# Mutations in a nanobody directed at an HMA domain-containing protein

Target, an HMA domain-containing protein from Hyphomicrobiales: MGRRRLLQPSLWDIAAMCSCQQHSGTANSTSAPKDAISFRVEDMTCGHCAGTIKKAIEGQLPGSAVTADPASKLVSVVGAADFSAIKSIVTGAGYTPSPDRVS

Starting nanobody: QVQLVETGGGLVQPGGSLRLSCTASGFDFDIYAMNWVRQAPGKGLEWLSRIGAHGQNPKYADSVKGRFTISRDNAKNTLYLQMNSLQPDDTAVYFCARNNLLRGPGMEALDSWGQGTQVTVSS

Predicted complex (target, then binder):
Amino acid sequence: MGRRRLLQPSLWDIAAMCSCQQHSGTANSTSAPKDAISFRVEDMTCGHCAGTIKKAIEGQLPGSAVTADPASKLVSVVGAADFSAIKSIVTGAGYTPSPDRVS
Amino acid sequence: QVQLVETGGGLVQPGGSLRLSCTASGFDFDIYAMNWVRQAPGKGLEWLSRIGAHGQNPKYADSVKGRFTISRDNAKNTLYLQMNSLQPDDTAVYFCARNNLLRGPGMEALDSWGQGTQVTVSS
Repeated sequence: MGRRRLLQPSLWDIAAMCSCQQHSGTANSTSAPKDAISFRVEDMTCGHCAGTIKKAIEGQLPGSAVTADPASKLVSVVGAADFSAIKSIVTGAGYTPSPDRVS
Repeated sequence: QVQLVETGGGLVQPGGSLRLSCTASGFDFDIYAMNWVRQAPGKGLEWLSRIGAHGQNPKYADSVKGRFTISRDNAKNTLYLQMNSLQPDDTAVYFCARNNLLRGPGMEALDSWGQGTQVTVSS
């Protein structure tokens, strides 16, 4: 899927309608990127992986909201300020977070 | 409270196989990476293997790579270690241990341990 490799930060995360399968940046404004910590998890290969990452982060950091997309490998966390803690949680669930945040 | 209970140890001849089980309770098993660690008589702890919360990214110490296989069944809250081609040097107490979610990888990140199961490899 070539629309991927956009290694450069791009705004191709355009909202798509209908089901969440169309990559639209989740279409939910509560996932707004302003305060979001975003990073990649290349070994997040399916919806169960994304669900586990979301559950682990939200459970350990109450008040955070997580969007995890296996297609883009992107995890975005709103309501948390400590990227180091987020990386530890993701690693403790057995996934490999990117060492640096994307945003 | 967190409980991990290992079973399946026993006496086996060299070249034999054994499967260990670790049953978890008191916590949400499906969000934690899990580990196997062993302690041979008179020796320190040796980390053997880790597996991610959904069975991803299995990793092994060089001493067991190719002979041991880690797996898990989250529906049964159970971690497994299949041990093949066992040798006398594999004689040890085998422990399962849970990764702490806030401390990252490594032995110091293992925050809950079972009581262990004895494996003895001898002719």

The site comprised target helical residues H48, C49, T52, K55, A56, Q60, A85, S88, I89 and T91–A93, with loop residues D43, G94 and Y95. Numbering is sequential along each chain. All structures and effects on binding were computed rather than measured. Every mutation was in the nanobody, and each design was made from and compared with the best one so far, called the parent.

## CDR2 and the neighbouring loops

The first design combined H54S, Q56Y and L102Y. H54 had packed against target H48 and T52, hydrogen-bonding to the latter; Q56 had bonded to the target G94 backbone and rested on Y95; L102 had contacted target Q60 and I89. The predicted effect was strongly negative. No reliable binding pose emerged, and the loss could not be assigned to one mutation.

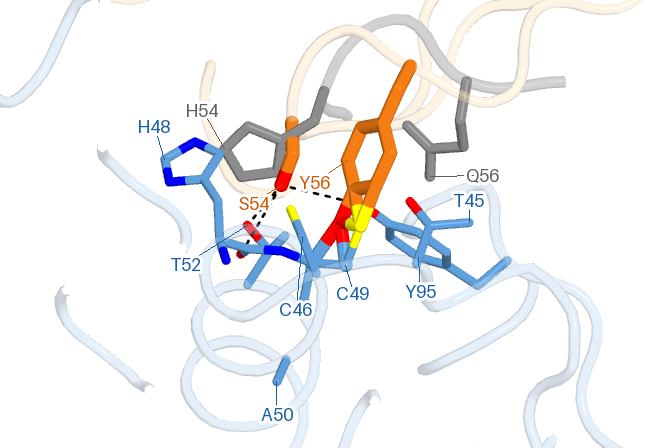
Q56Y and H54S near target H48, T52 and Y95, with old side chains gray, new ones orange and target residues blue. Only one of the repeated predictions is pictured each time, with dashes for its possible hydrogen bonds; only those that persist from model to model count as bonds in the text.

G52R replaced a glycine that grazed target A93 and G94. This design ranked far worse and could not be placed with confidence. Arginine probably lacked room where CDR2 approached the target backbone.

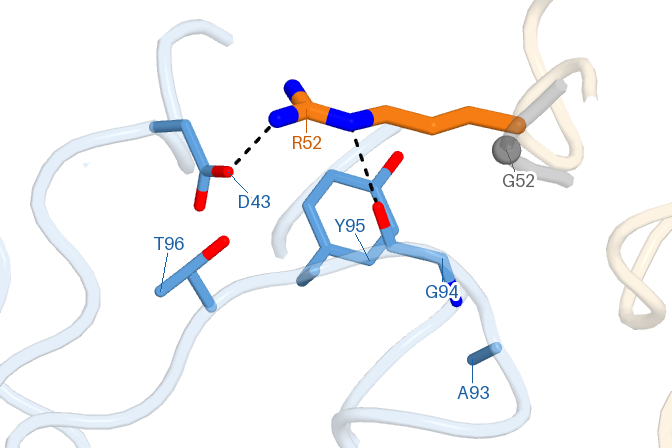
G52R beside target D43 and A93–T96.

Y32F, H54A and P105G were introduced together. Y32 had brushed target Q60 and G92, H54 had engaged target H48 and T52, and P105 had lain against target T91. The combination was predicted to be harmless, and the parent was retained. All three new residues made only marginal contact, suggesting that the H54 hydrogen bond was dispensable here.

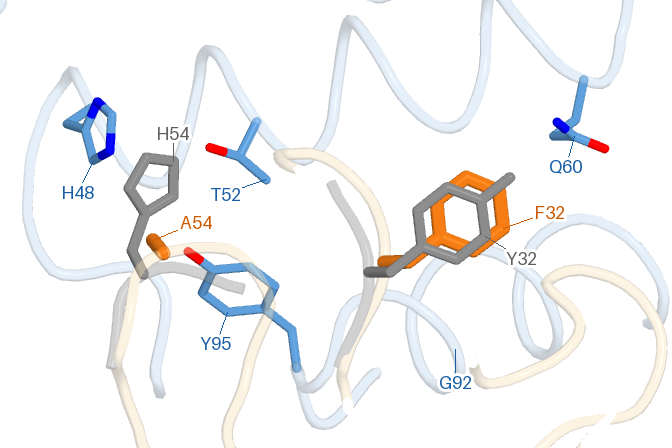
H54A and Y32F with target H48, T52, Q60, G92 and Y95.

N57R altered a residue hydrogen-bonded to target D43 and the G94 backbone. Predicted affinity was lower, and the pose was uncertain. Although arginine can pair with aspartate, the shorter asparagine probably fitted these two partners better.

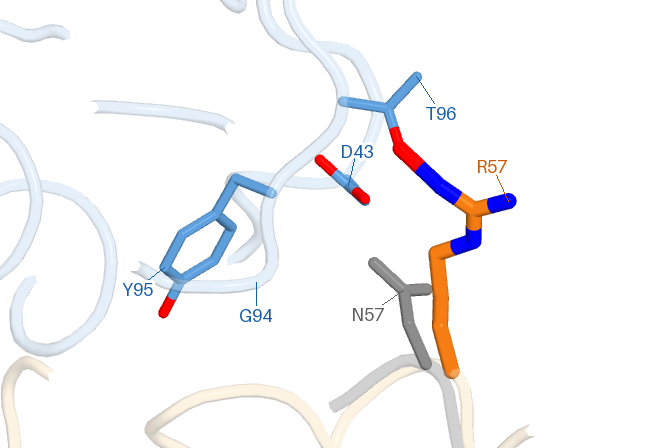
N57R near target D43 and G94–T96.

The next design carried D30H, G52M and L101Q. D30 had lightly touched target T52 and K55, and G52 target A93 and G94. L101 had packed against target A56, Q60, I89 and G92, with a backbone hydrogen bond to I89. The modelled interaction became much weaker, with no dependable pose. Crowding at position 52 and lost hydrophobic packing at 101 were both plausible causes.

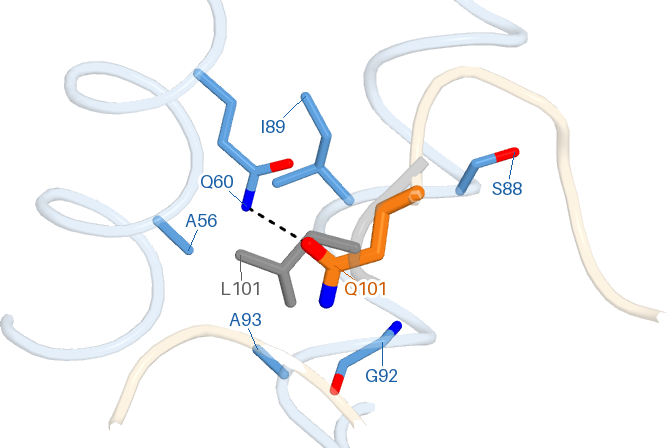
L101Q among target A56, Q60, I89 and G92.

## CDR3 and the edge of CDR1

L102Y, now alone, replaced the leucine lying on target Q60 and I89. It was predicted to be harmful. The complex was poorly defined, but a rigid phenol ring may have suited this surface less than a smaller aliphatic group.

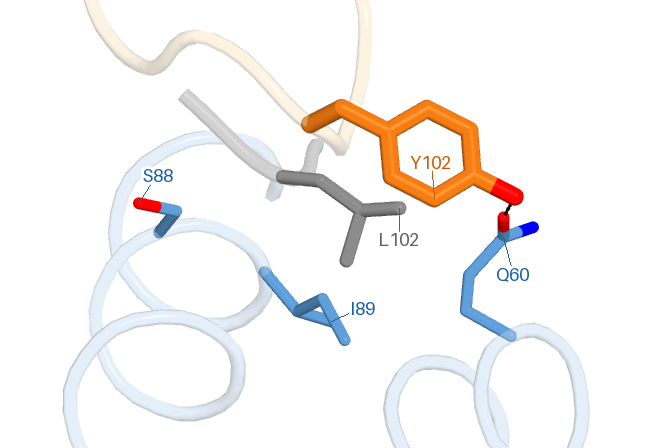
L102Y beside target Q60, S88 and I89.

N99D changed an amide resting on target G92 to a carboxylate. The design ranked worse and gave no trustworthy pose. Negative charge was probably unfavorable near the backbone carbonyls at the end of the target helix.

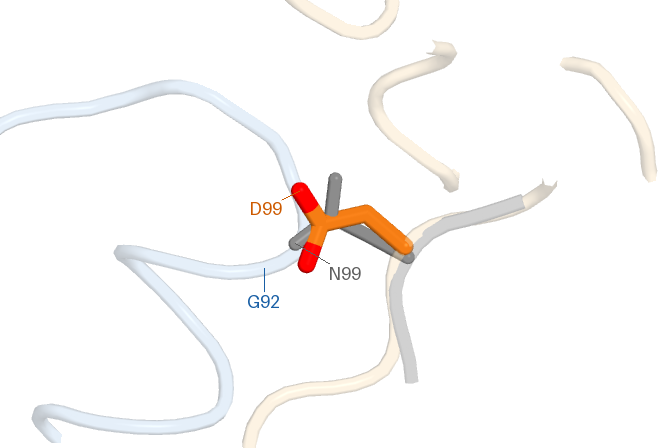
N99D near target G92, with the variant superimposed on the parent's pose.

D30N neutralized a residue in faint contact with target T52 and K55. Predicted affinity was essentially unchanged, and the mutation was not kept. N30 still brushed target T52, and the charge appeared to contribute little in this parent.

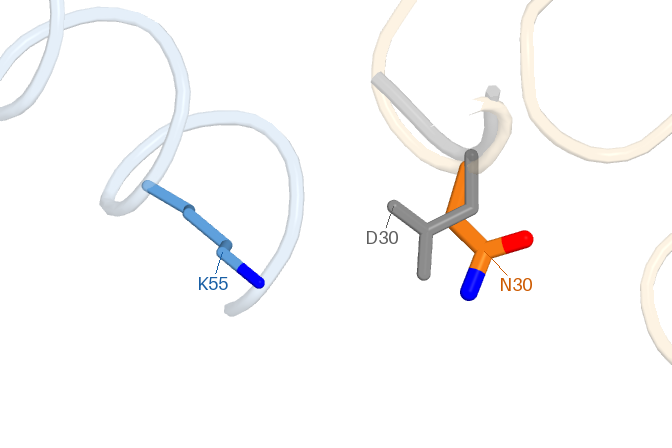
D30N beside target K55.

P105Q replaced the proline packed against target T91. The predicted effect was strongly positive, and this design became the parent. Q105 contacted the same threonine, so the contacts did not explain the gain. Freeing the backbone from proline may have helped, although the earlier combination containing P105G had brought no improvement.

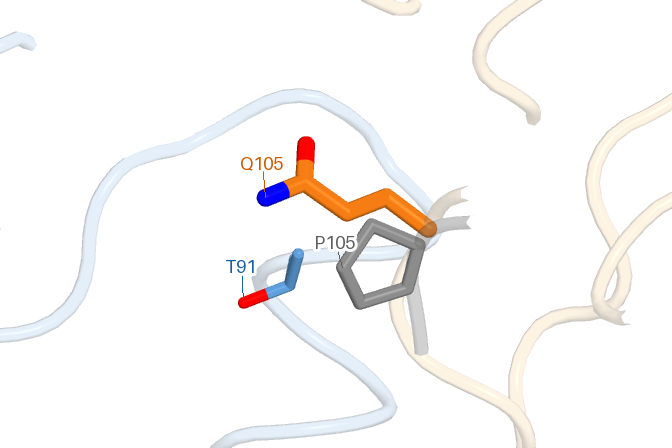
P105Q at target T91, with the old nanobody superimposed on the new pose.

## Contacts along the target helices

D30R, I31E and A53T were combined. I31 had packed against target T52 and K55, which D30 only grazed, while A53 had sat on target A93 and shared a backbone hydrogen bond with it. Predicted affinity was much lower, and no pose was credible. Altered charges near target K55, or a branched side chain at the close backbone contact, could have been responsible.

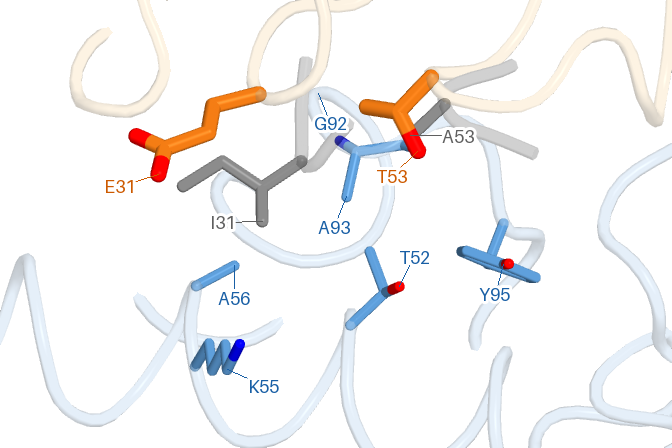
I31E and A53T with target T52, K55, A56 and A93.

Another design contained D30S, A33I and G104K. A33 had formed a backbone hydrogen bond with target G92; D30 had skimmed target T52 and K55, and G104 target S88, T91 and G92. It ranked far worse, without a reliable pose. Added bulk at 33 or 104 may have held the loops away from the helix.

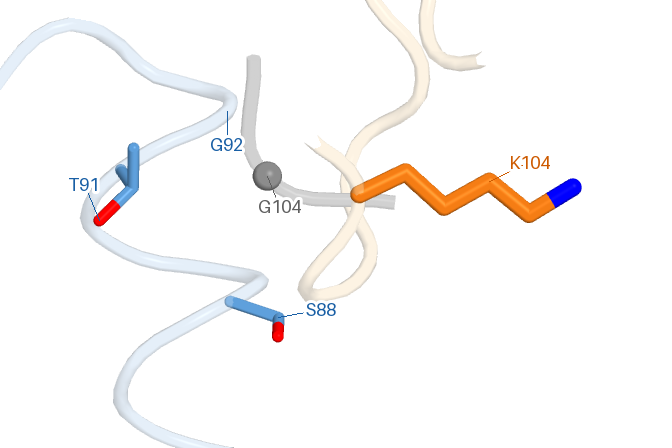
G104K near target S88, T91 and G92, with the variant placed on the parent's pose.

H54L, N99L and G104S followed. In the parent, H54 packed against target H48, N99 grazed target G92, and G104 lay loosely by target S88, T91 and G92. The modelled interaction became stronger, and all three were carried forward. L54 covered target H48, C49 and T52, L99 packed against target G92, and S104 made no persistent contact. Nanobody Y32 settled onto target Q60, while L101 shifted to target S88 and T91, giving up Q60 and the backbone bond to I89. Better nonpolar packing was a likely reason, although no mutation was isolated.

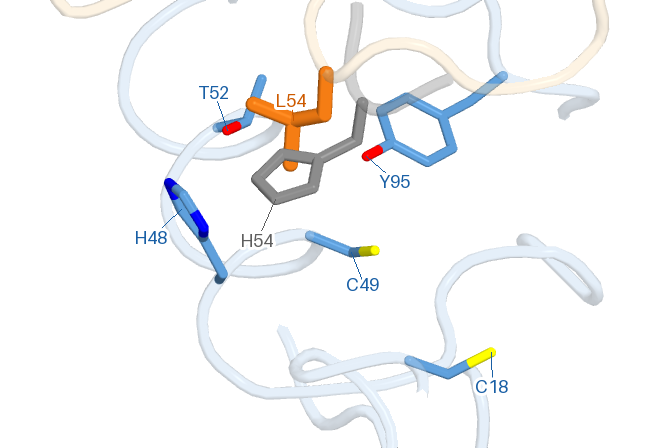
H54L with target H48, C49, T52 and Y95.

L101I exchanged the leucine on target S88 and T91 for its isomer. It was predicted to be very harmful. I101 kept both contacts and nanobody Q56 gained a hydrogen bond to target Y95, but Y32 lost its packing against target Q60. Branching nearer the backbone may have disturbed the loops, though the contacts hardly explained so large an effect.

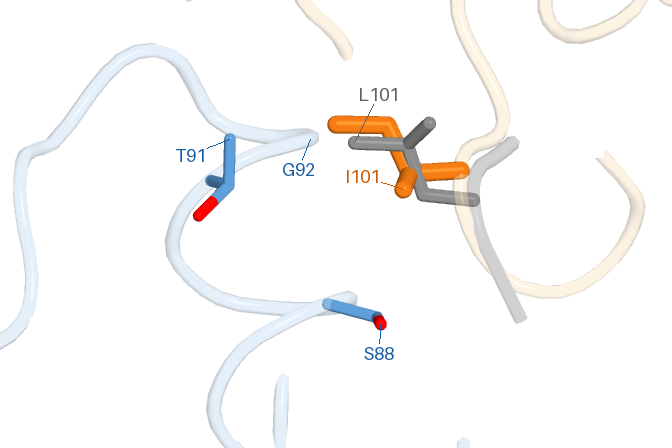
L101I against target S88, T91 and G92.

D28W replaced the aspartate that formed a salt bridge with target K55. Predicted affinity was far lower. Tryptophan lay against the lysine but could not pair with its charge, the probable cause of the loss. Nanobody Y32 also left target Q60, and L101 returned toward target Q60 and I89.

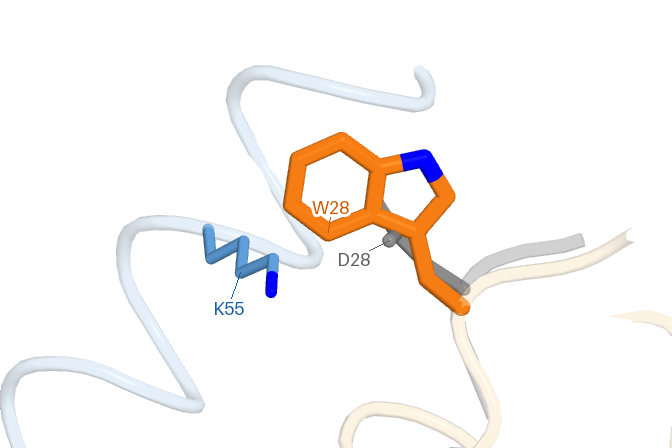
D28W beside target K55.

## The surface formed by the three CDRs

D28S, N57Y and L99G together changed the salt-bridge partner of target K55, the hydrogen-bond partner of target D43 and G94, and the leucine on target G92. The predicted effect was strongly negative, and the nanobody could not be confidently positioned. Disruption at any of the three sites could have contributed.

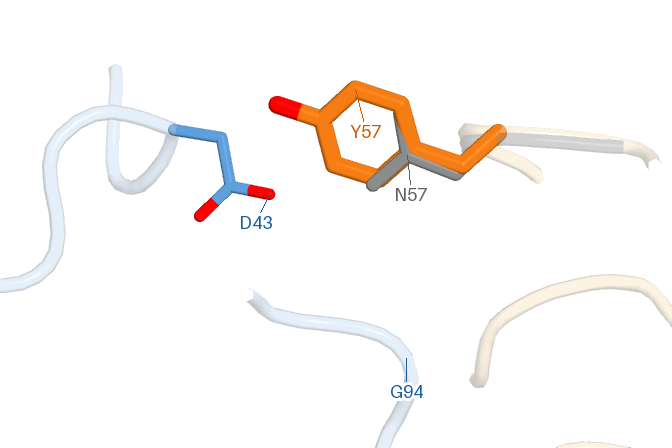
N57Y near target D43 and G94, with the variant overlaid on the parent's pose.

L54H, L99N and Q105P restored three starting residues. L54 had covered target H48, C49 and T52, L99 had contacted target G92, and Q105 no longer had a stable partner. The design ranked far worse. H54 hydrogen-bonded to target T52 but lacked the packing against H48 and C49, while N99 and P105 met target G92 and T91, respectively. With only G104S left, that mutation alone appeared insufficient for the accumulated gains.

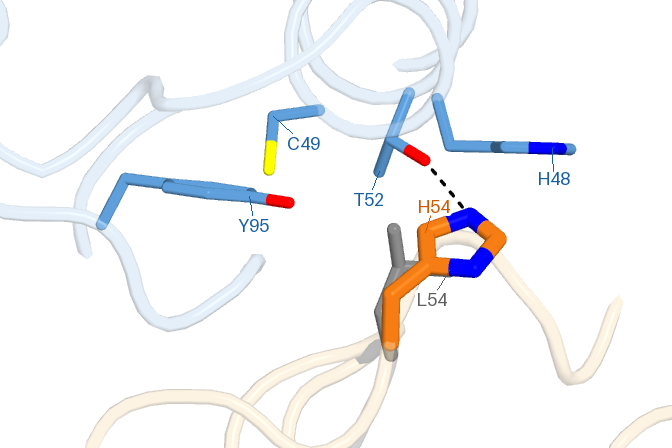
L54H with target H48, C49, T52 and Y95.

Y32N, L101Q and L102I were tested together. Y32 had rested on target Q60, L101 on target S88 and T91, and L102 on target A85 and I89. The modelled interaction became much weaker. N32 only brushed target G92 and A93, and neither new CDR3 residue held a contact, suggesting a broad loss of packing.

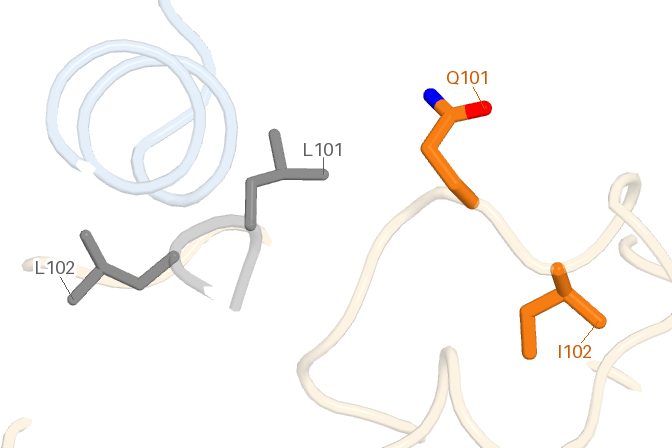
L101Q and L102I, with the old nanobody superimposed on the new pose and no target residue near enough to draw.

Y32S alone shortened the side chain lying on target Q60. Predicted affinity was much lower. S32 merely grazed target G92, and nanobody L99 lost its packing there. The aromatic ring probably both contacted the target and supported CDR3, consistent with the earlier tolerance of a combination containing Y32F.

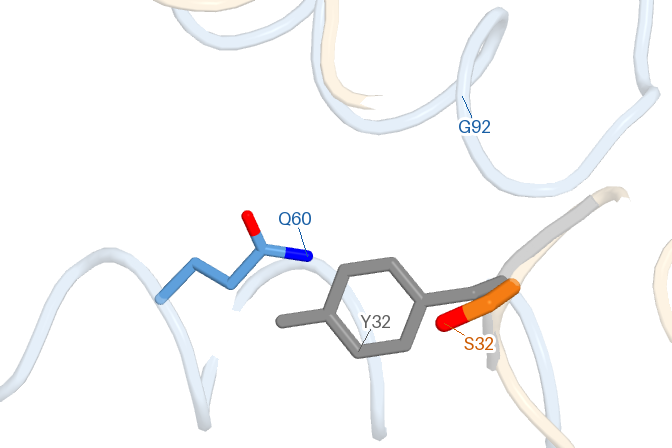
Y32S near target Q60 and G92.

L99D, R103L and Q105P changed the leucine on target G92 and two residues without lasting target contacts. The combination was predicted to be very harmful and yielded no convincing pose. This agreed with the earlier results for aspartate at 99 and proline at 105, while the effect of R103L remained unknown.

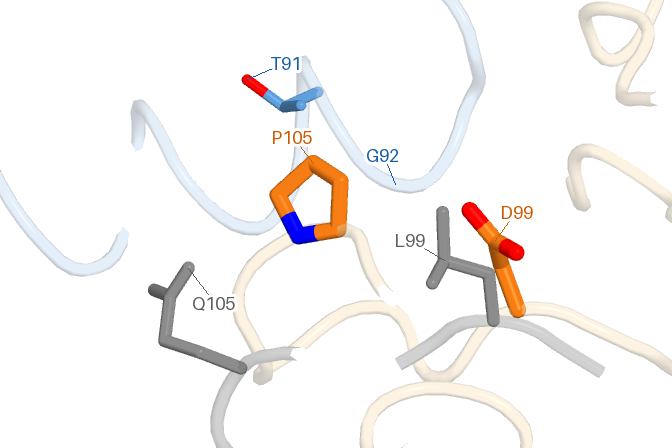
L99D and Q105P beside target T91 and G92.

## The interface as a whole

The best design carried H54L, N99L, G104S and P105Q. It ranked far better than the starting nanobody, and its interface was predicted with confidence.

Its sequence: QVQLVETGGGLVQPGGSLRLSCTASGFDFDIYAMNWVRQAPGKGLEWLSRIGALGQNPKYADSVKGRFTISRDNAKNTLYLQMNSLQPDDTAVYFCARLNLLRSQGMEALDSWGQGTQVTVSS

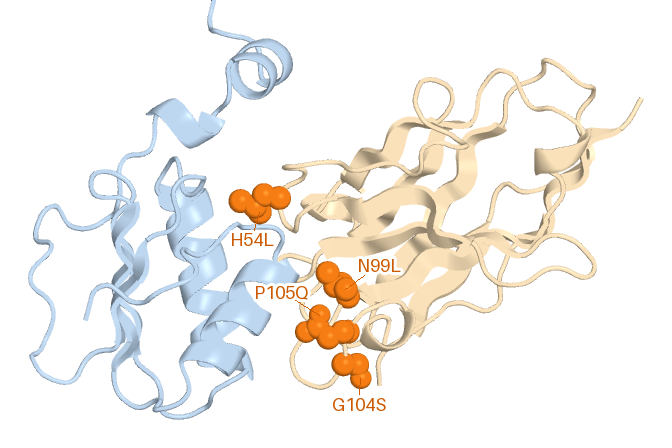
The final complex, with the target pale blue, the nanobody pale orange and the mutated side chains as orange spheres.

The predictions favored a close approach to target G92–G94, with backbone hydrogen bonds from nanobody A33 and A53 and glycine retained at 52. Polar anchors came from D28, paired with target K55, and N57, bonded to target D43 and G94. Nanobody I31 and Q56 added contacts but were never varied alone.

For packing, the predictions favored an aromatic ring at nanobody position 32 and leucines at 101 and 102 along the target A85–T91 helix. Leucines at 54, facing target H48, C49 and T52, and at 99, facing target G92, were favored as part of a combination. Glutamine was preferred to proline at 105, despite making no stable contact in the final model.

The predictions argued against bulk at nanobody position 52, negative charge at 99, arginine at 57, tyrosine at 102, and loss of the acid at 28 or the ring at 32. At 101, even the conservative change to isoleucine was strongly disfavored.